The target was H/ACA RNA-protein complex protein Gar1: MICLGKVSHLNTQNLAIVLAKEKVNKNTKIFDSEMKLVGRVVNIFGPVKQPYLAISANKGFRITRLVGREVYRK

We began with this antibody Fv, its heavy and light chains each numbered sequentially: VH: QVQLVQSGAEVKKPGASVKVSCKAFGYTFTSYFMHWVRQAPGQGLEWVGWINALAGRTNYAQKFQGRVTMTRDTSISTAYMELSRLRSDDTAVYYCARPSPRHSGLAIWGQGTMVTVSS VL: DIQMTQSPSSVSASVGDRVTIACRASESIDDDLNWYQQRPGKAPQLLIYAATNLESGVPSRFSGSGSGTDFTLTINSLQPEDFATYYCQQDLTARFTFGGGTKLEIK

This is the structural model for those sequences.
Amino acid sequence: MICLGKVSHLNTQNLAIVLAKEKVNKNTKIFDSEMKLVGRVVNIFGPVKQPYLAISANKGFRITRLVGREVYRK
Amino acid sequence: QVQLVQSGAEVKKPGASVKVSCKAFGYTFTSYFMHWVRQAPGQGLEWVGWINALAGRTNYAQKFQGRVTMTRDTSISTAYMELSRLRSDDTAVYYCARPSPRHSGLAIWGQGTMVTVSS
Amino acid sequence: DIQMTQSPSSVSASVGDRVTIACRASESIDDDLNWYQQRPGKAPQLLIYAATNLESGVPSRFSGSGSGTDFTLTINSLQPEDFATYYCQQDLTARFTFGGGTKLEIK
């Protein structure tokens, strides 16, 4: 597991926003600090070297629980 | 450049505990989980568990639940594995290992720490 | 937890031979399988990740195949330095598991 960064806020579409430490592809699976799958990257924007990620939570997961927390990829 | 350096060999008696350290060099320690893998003499590799270096969360193989504790000190980029109530079949080389930057495969290994448990 | 079964437990072969090593998972792990080489007295080294991808610096004579439950490591044109023990390992779940290993002995 590799830490991508902290969720800073939710956008108006209820997606979790992360300023990533590295390049990440769309549809990358996103995990919490306990290696539980919580969502996927649905959009990428901003600078190529430090992109912003928009993360859509899995069905039944409360996305508000991610705000202020680190997220990870395999 | 990227390197994991483990503490030295230990000789323990049954019933004692051992704490092995793994110091990380050349990368951001809190960006990766740290894994522990052991190998008894002449035997295969056995996954012991992982620690999330940033959050401090852990997950252990079922056979080690209640006997193993993994911790870390982020100020010195060091992970620890403590195994309690030692018995002779805990005699093994204990490795720390870190995932690849791009996948979950364990790409970086420490040199190993021999722990010998004998009466 | 997912059990990983390797076969054979040991194999003897000559330099230049083609060797295959099998790994079977107790349930589907998709392509979440890694292969490691361990030379005597050394720490393991990652060879293959995600069933088929060579780790950087690994010779092209190594290849991996399979998905789901059945996986194979192939060594084409065996070299003297390939004398080692080989392990498969699944990383689908939070609790990693290794296969029992296959010892490759060179005649």

Every structure and effect on binding here was computed, so take them as a model's plausible guesses rather than measurements.

## Round 1

Heavy-chain R57→K and light-chain L92→R together were predicted to strengthen binding. In CDR-H2, the lysine still lay against target E34 but lacked arginine's salt bridge. In CDR-L3, position 92 lost a backbone hydrogen bond to target K74 and brought a positive charge near target K29. These contacts did not explain the gain, but the variant became the current lead.

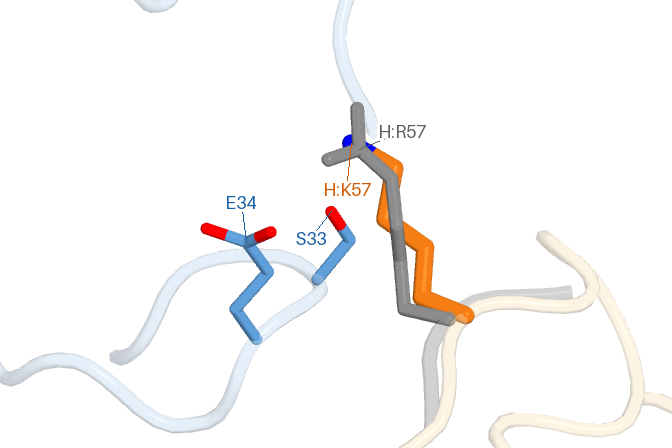
Heavy-chain R57→K, with the old side chain gray, the new one orange, and target S33 and E34 blue. In every panel, a dashed line is a polar contact in that particular model; the text goes by what most predictions agree on, which may be fewer bonds.

## Round 2

Heavy-chain Y32→L and S104→A, with light-chain F96→T, were predicted to be strongly deleterious. Previously, Y32 in CDR-H1 had rested on target I2 and F96 in CDR-L3 on target M35, while S104 grazed target K74. The variant could not be placed reliably, perhaps because two hydrophobic target residues lost their aromatic partners.

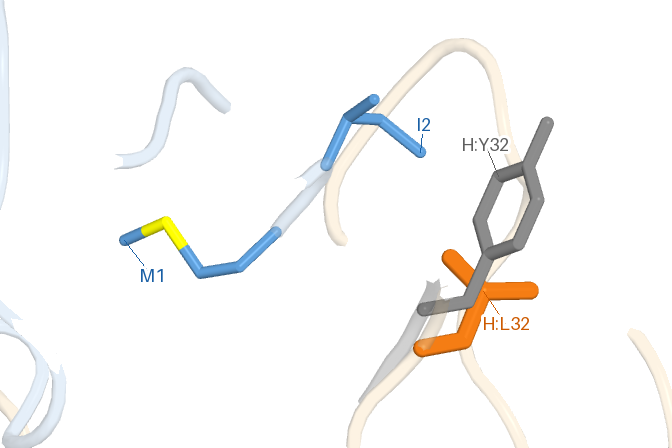
Heavy-chain Y32→L beside target M1 and I2.

## Round 3

Next came heavy-chain R102→K with light-chain D91→I and R92→Y, a set predicted to stabilize the complex. Positions 102 and 91 kept their backbone hydrogen bonds to target R73 and K74, respectively, and Y92 restored another to K74. Light-chain D30 also gained a salt bridge with target K29, plausibly because the repelling arginine was gone. All three changes were carried forward.

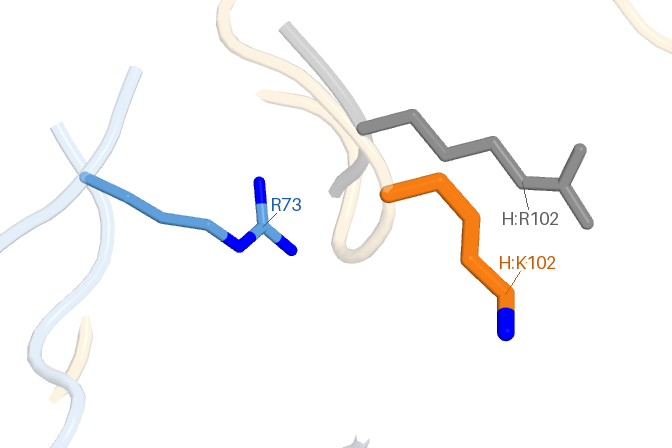
Heavy-chain R102→K beside target R73.

## Round 4

On its own, light-chain D32→Q was predicted to be neutral. This CDR-L1 residue traded packing and a salt bridge with target K74 for a hydrogen bond, and the bridge from light-chain D30 to target K29 disappeared. An uncharged polar partner apparently sufficed for K74. The current lead stayed.

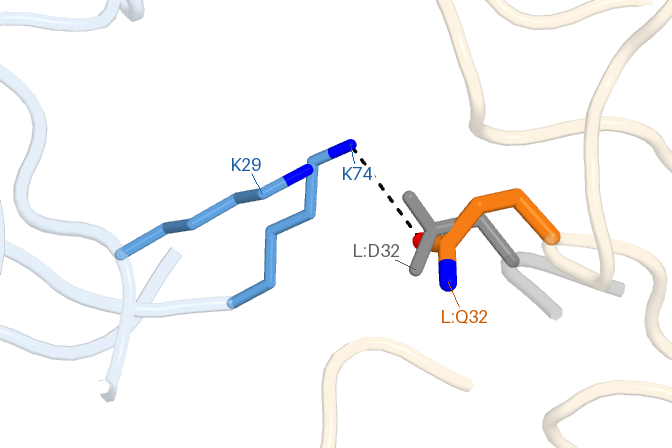
Light-chain D32→Q with target K29 and K74.

## Round 5

Heavy-chain W50→Y and S104→Y were predicted to weaken binding sharply. W50 in CDR-H2 had covered target E34 and M35, and S104 in CDR-H3 had sat against target K74. No dependable binding mode emerged. The smaller ring at 50 may have covered too little, or the added ring at 104 may have crowded the target.

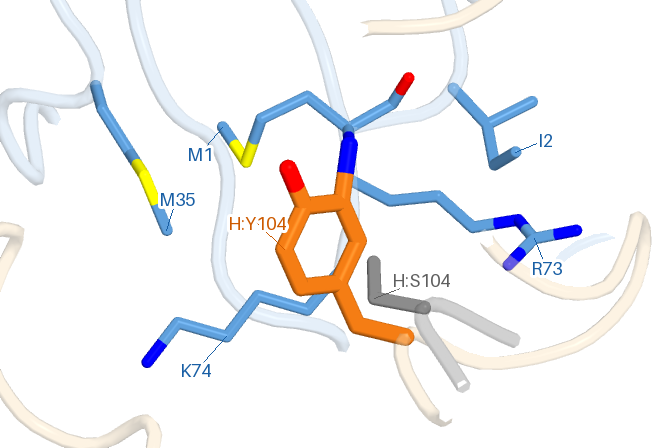
Heavy-chain S104→Y among target M1, I2, M35, R73 and K74.

## Round 6

Combining heavy-chain Y32→F and F33→V with light-chain F96→K was predicted to destabilize the complex severely, leaving its geometry uncertain. In the current lead, F33 packed against target M1 and Y72 and made a backbone-to-backbone hydrogen bond with M1. Losing that ring, or putting a charge beside hydrophobic target M35, seemed likelier to hurt than removing a hydroxyl near target I2.

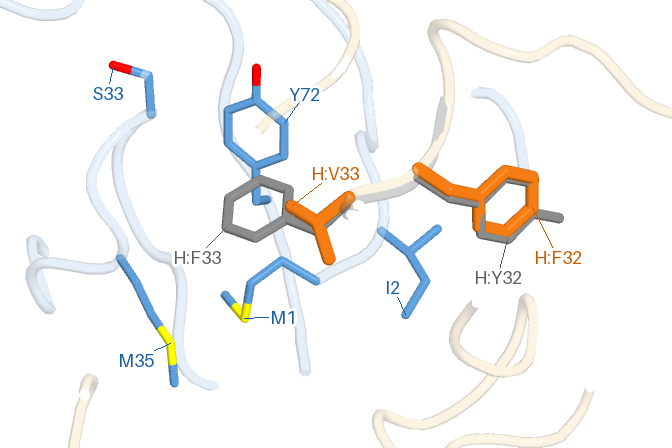
Heavy-chain F33→V and Y32→F, overlaid on the earlier design's pose, with target M1, I2, S33, M35 and Y72.

## Round 7

Heavy-chain L54→I with light-chain I91→P was predicted to be highly deleterious. Yet I54 still met target E70 and also reached target Y72, while P91 kept the backbone bond to target K74. Light-chain D30 lost its salt bridge, but that had been tolerated in round 4, so the contacts left this large drop unexplained.

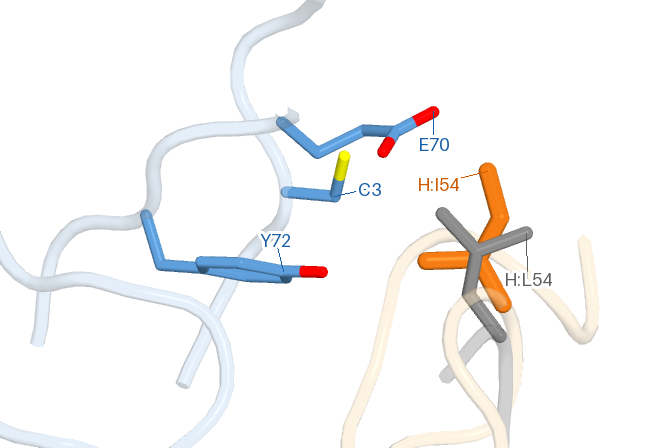
Heavy-chain L54→I near target C3, E70 and Y72.

## Round 8

Three light-chain changes, D32→E, T93→G and A94→M, were predicted to be neutral overall. The longer glutamate bridged both target K29 and K74, perhaps compensating as light-chain D30 let go of K29. Position 93 remained marginal, and M94 only skimmed target E34, M35 and K36, whereas alanine had nestled against M35. None was kept.

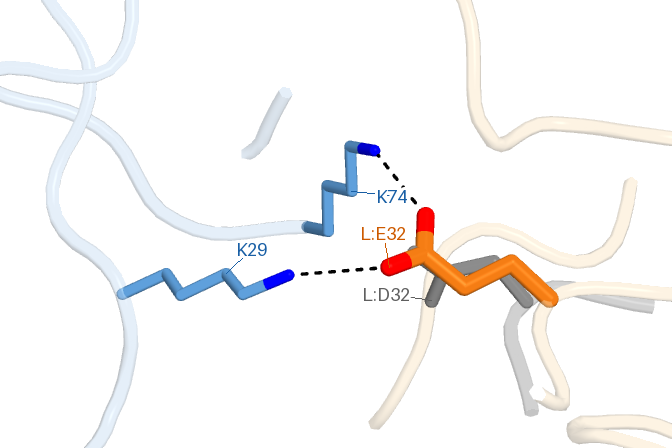
Light-chain D32→E with target K29 and K74.

## Round 9

Heavy-chain Y32→K and S100→V were predicted to weaken binding. Lysine still lay against target I2, position 100 still only brushed it, and heavy-chain P99 newly packed there. Contact was thus preserved, but a charged, flexible side chain may have suited isoleucine less than a ring did, or valine may have disturbed CDR-H3.

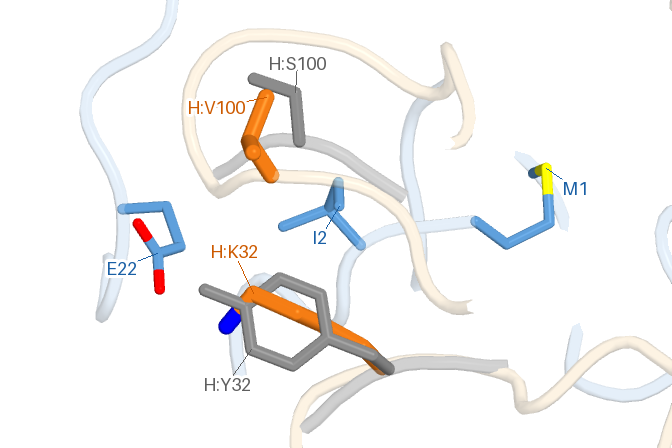
Heavy-chain Y32→K and S100→V with target M1, I2 and E22.

## Round 10

Heavy-chain L54→N and S100→V, joined by light-chain D30→N, were predicted to be deleterious. N54 stayed against target E70 and added a hydrogen bond to target Y72. V100 again grazed target I2 as heavy-chain P99 packed against it. Uncharged N30, however, could not form the salt bridge with target K29. The new contacts apparently did not repay the combined cost.

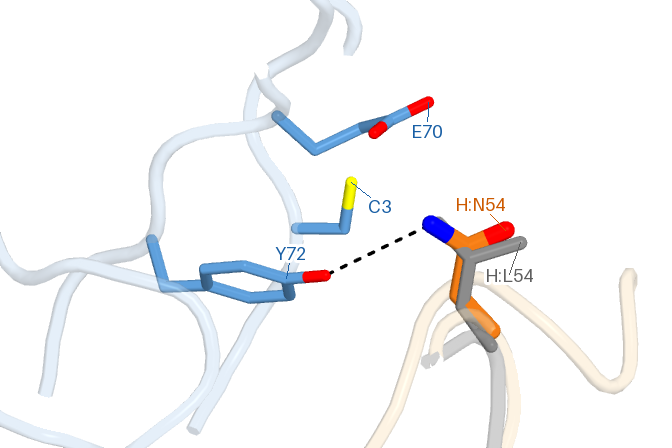
Heavy-chain L54→N near target C3, E70 and Y72.

## Round 11

Together, heavy-chain K57→H, K102→R and S104→V were predicted to destabilize the complex greatly. In the current lead, K57 did form a salt bridge with target E34; histidine kept the packing but exchanged that bridge for a hydrogen bond to target S33. R102 retained the backbone bond to target R73, and V104 touched target M1 as well as K74. The lost charge or the branched bulk at 104 could have been responsible.

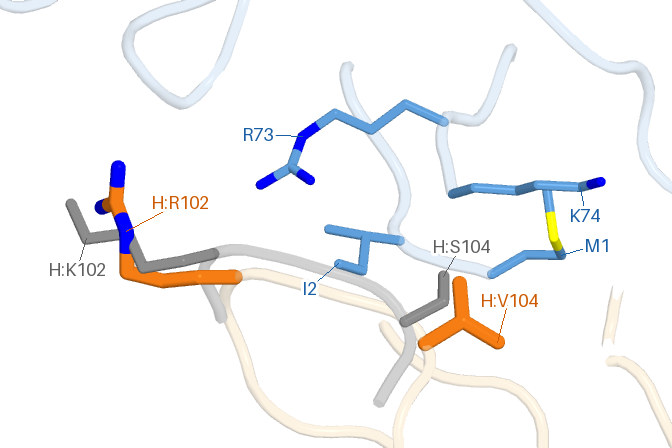
Heavy-chain S104→V and K102→R with target M1, I2, R73 and K74.

## Round 12

The single change heavy-chain S31→Y was predicted to be neutral. Its hydrogen bond to target C3 ran between backbones, so it could survive a new side chain. The ring added packing against target K21 without evident benefit, and serine stayed.

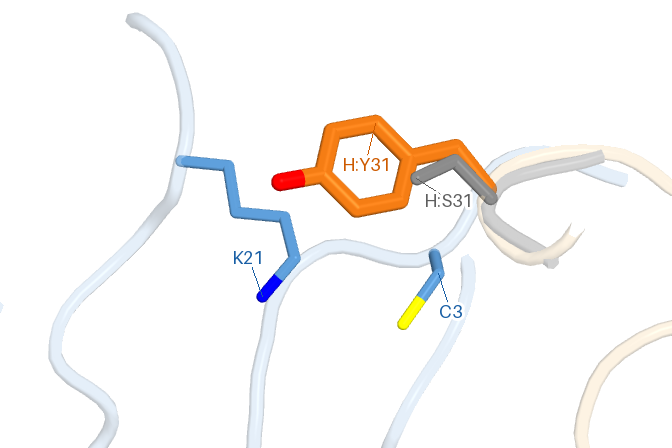
Heavy-chain S31→Y beside target C3 and K21.

## Round 13

Heavy-chain S100→V and H103→M, plus light-chain A94→F, were predicted to weaken binding substantially, and no trustworthy arrangement was found. Both heavy-chain positions had been peripheral, whereas A94 had sat directly against target M35. A rigid ring may not have fitted where flexible methionine was tolerated, although S100→V had also accompanied earlier losses.

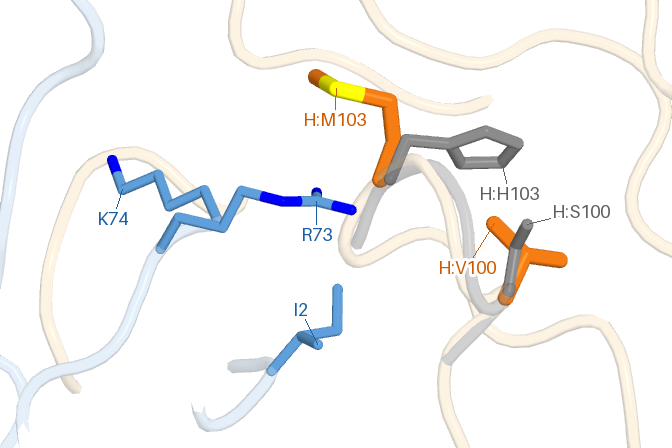
Heavy-chain H103→M and S100→V with target I2, R73 and K74.

## Round 14

Heavy-chain Y32→M and F33→Y, with light-chain D30→W, were predicted to be severely deleterious. The changes removed the ring on target I2, added a hydroxyl to the ring on target M1 and Y72, and took away the acid facing target K29. With the variant's position unresolved, any of these could have contributed.

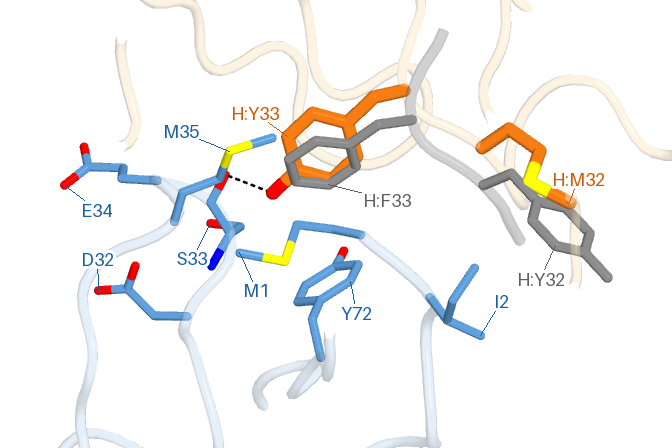
Heavy-chain F33→Y and Y32→M among target M1, I2, E34, M35 and Y72.

## Round 15

Heavy-chain H103→G alone was predicted to be beneficial. Histidine had only brushed target I2, R73 and K74, and glycine brushed just the last two. Neighboring heavy-chain K102 lost its backbone bond to R73, while heavy-chain S104 now hydrogen-bonded to the backbone of target M1. Glycine's small size and flexibility may have let CDR-H3 settle more comfortably. This became the current lead.

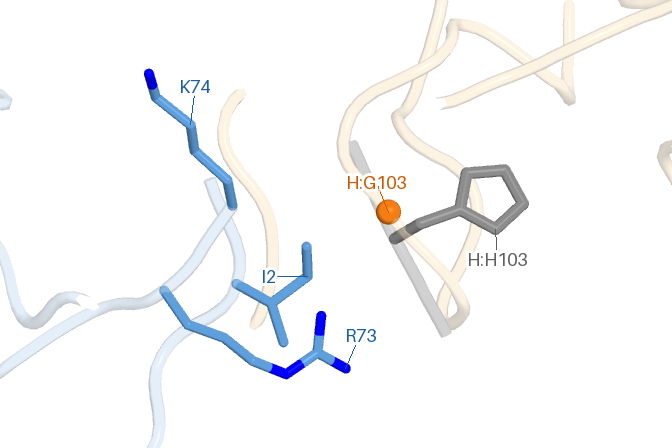
Heavy-chain H103→G near target I2, R73 and K74.

## Round 16

The heavy-chain trio F33→H, W50→L and K57→Y was predicted to destabilize the complex markedly, with no reliable placement. The original residues had together covered target M1, Y72 and the S33 to M35 loop. A more polar ring at 33 and a smaller side chain at 50 probably undermined that packing.

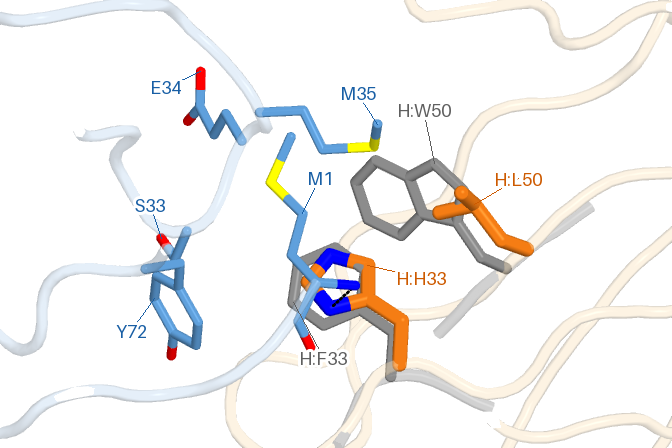
Heavy-chain F33→H and W50→L with target M1, S33, E34, M35 and Y72.

## Round 17

Pairing heavy-chain S104→D with light-chain F96→W was predicted to weaken binding. Aspartate kept serine's contacts with target M1 and K74 but gained no salt bridge. Tryptophan, though larger than phenylalanine, scarcely reached target M35. Packing also lapsed between heavy-chain K57 and target S33, and between light-chain D32 and target K74, suggesting a looser fit.

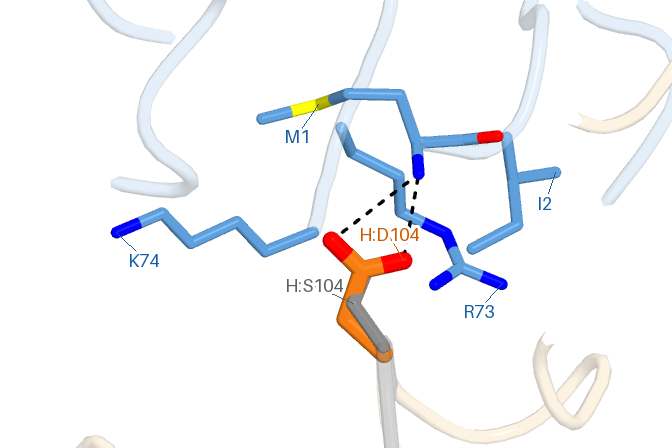
Heavy-chain S104→D among target M1, I2, R73 and K74.

## Round 18

Heavy-chain F33→Y and L54→M, with light-chain D32→Y, were predicted to be strongly deleterious. These positions had engaged target M1, Y72, E70 and K74, but the new contacts could not be modeled with confidence. As in round 14, the extra hydroxyl at 33 was a suspect, as was a bulky ring replacing the acid beside K74.

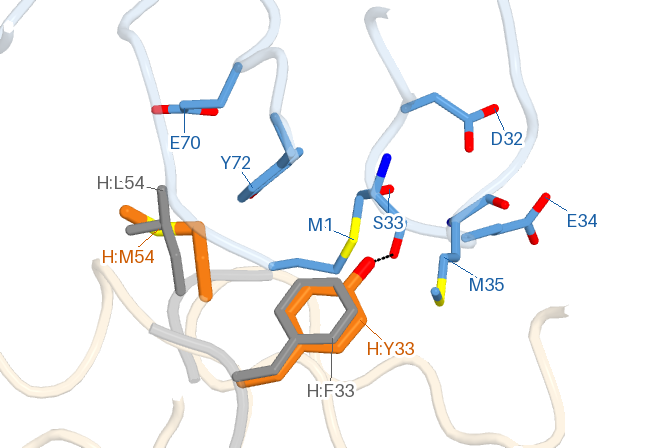
Heavy-chain F33→Y and L54→M among target M1, E34, M35, E70 and Y72.

## What the predictions favored

The best design came from round 15 and was predicted to bind far better than the start, with a confidently modeled interface. It carried heavy-chain R57→K, R102→K and H103→G, and light-chain D91→I and L92→Y: VH: QVQLVQSGAEVKKPGASVKVSCKAFGYTFTSYFMHWVRQAPGQGLEWVGWINALAGKTNYAQKFQGRVTMTRDTSISTAYMELSRLRSDDTAVYYCARPSPKGSGLAIWGQGTMVTVSS VL: DIQMTQSPSSVSASVGDRVTIACRASESIDDDLNWYQQRPGKAPQLLIYAATNLESGVPSRFSGSGSGTDFTLTINSLQPEDFATYYCQQIYTARFTFGGGTKLEIK

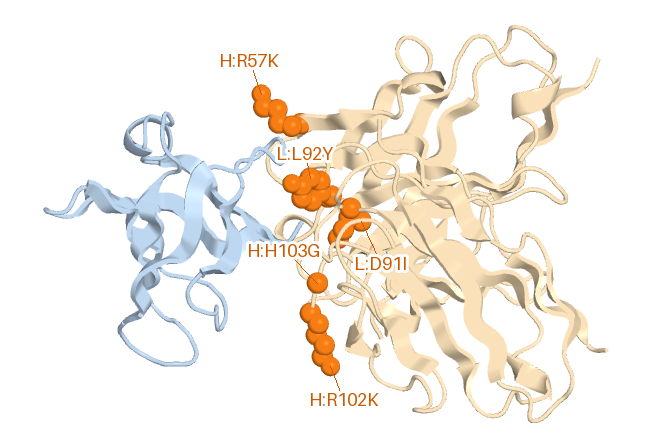
The final complex, with the target pale blue, the binder pale orange and side chains differing from the start as orange spheres.

So what did Gar1 want? The predictions favored aromatic cover for its hydrophobic residues: heavy-chain Y32 on target I2, heavy-chain F33 on target M1 and Y72, and heavy-chain W50 and light-chain F96 on target M35. Every variant that altered these rings fared worse, even with similar replacements, though none was changed alone. Alongside them, heavy-chain N52 hydrogen-bonded to target S33 and Y72, while heavy-chain L54 and K57 lay against target E70 and E34, respectively.

Around target K29 and K74, the predictions favored acidic or polar partners, with aspartate at light-chain 30 and aspartate, glutamate or glutamine at light-chain 32. Backbone hydrogen bonds from heavy-chain S31 and P101 and light-chain I91 and Y92 completed the grip.

In CDR-H3 they favored small residues, glycine at heavy-chain 103 and serine at 104, and only the glycine's benefit was shown in isolation. More tentatively, they argued against valine at heavy-chain 100, a large ring at light-chain 94, and positive charge beside target K29 or M35.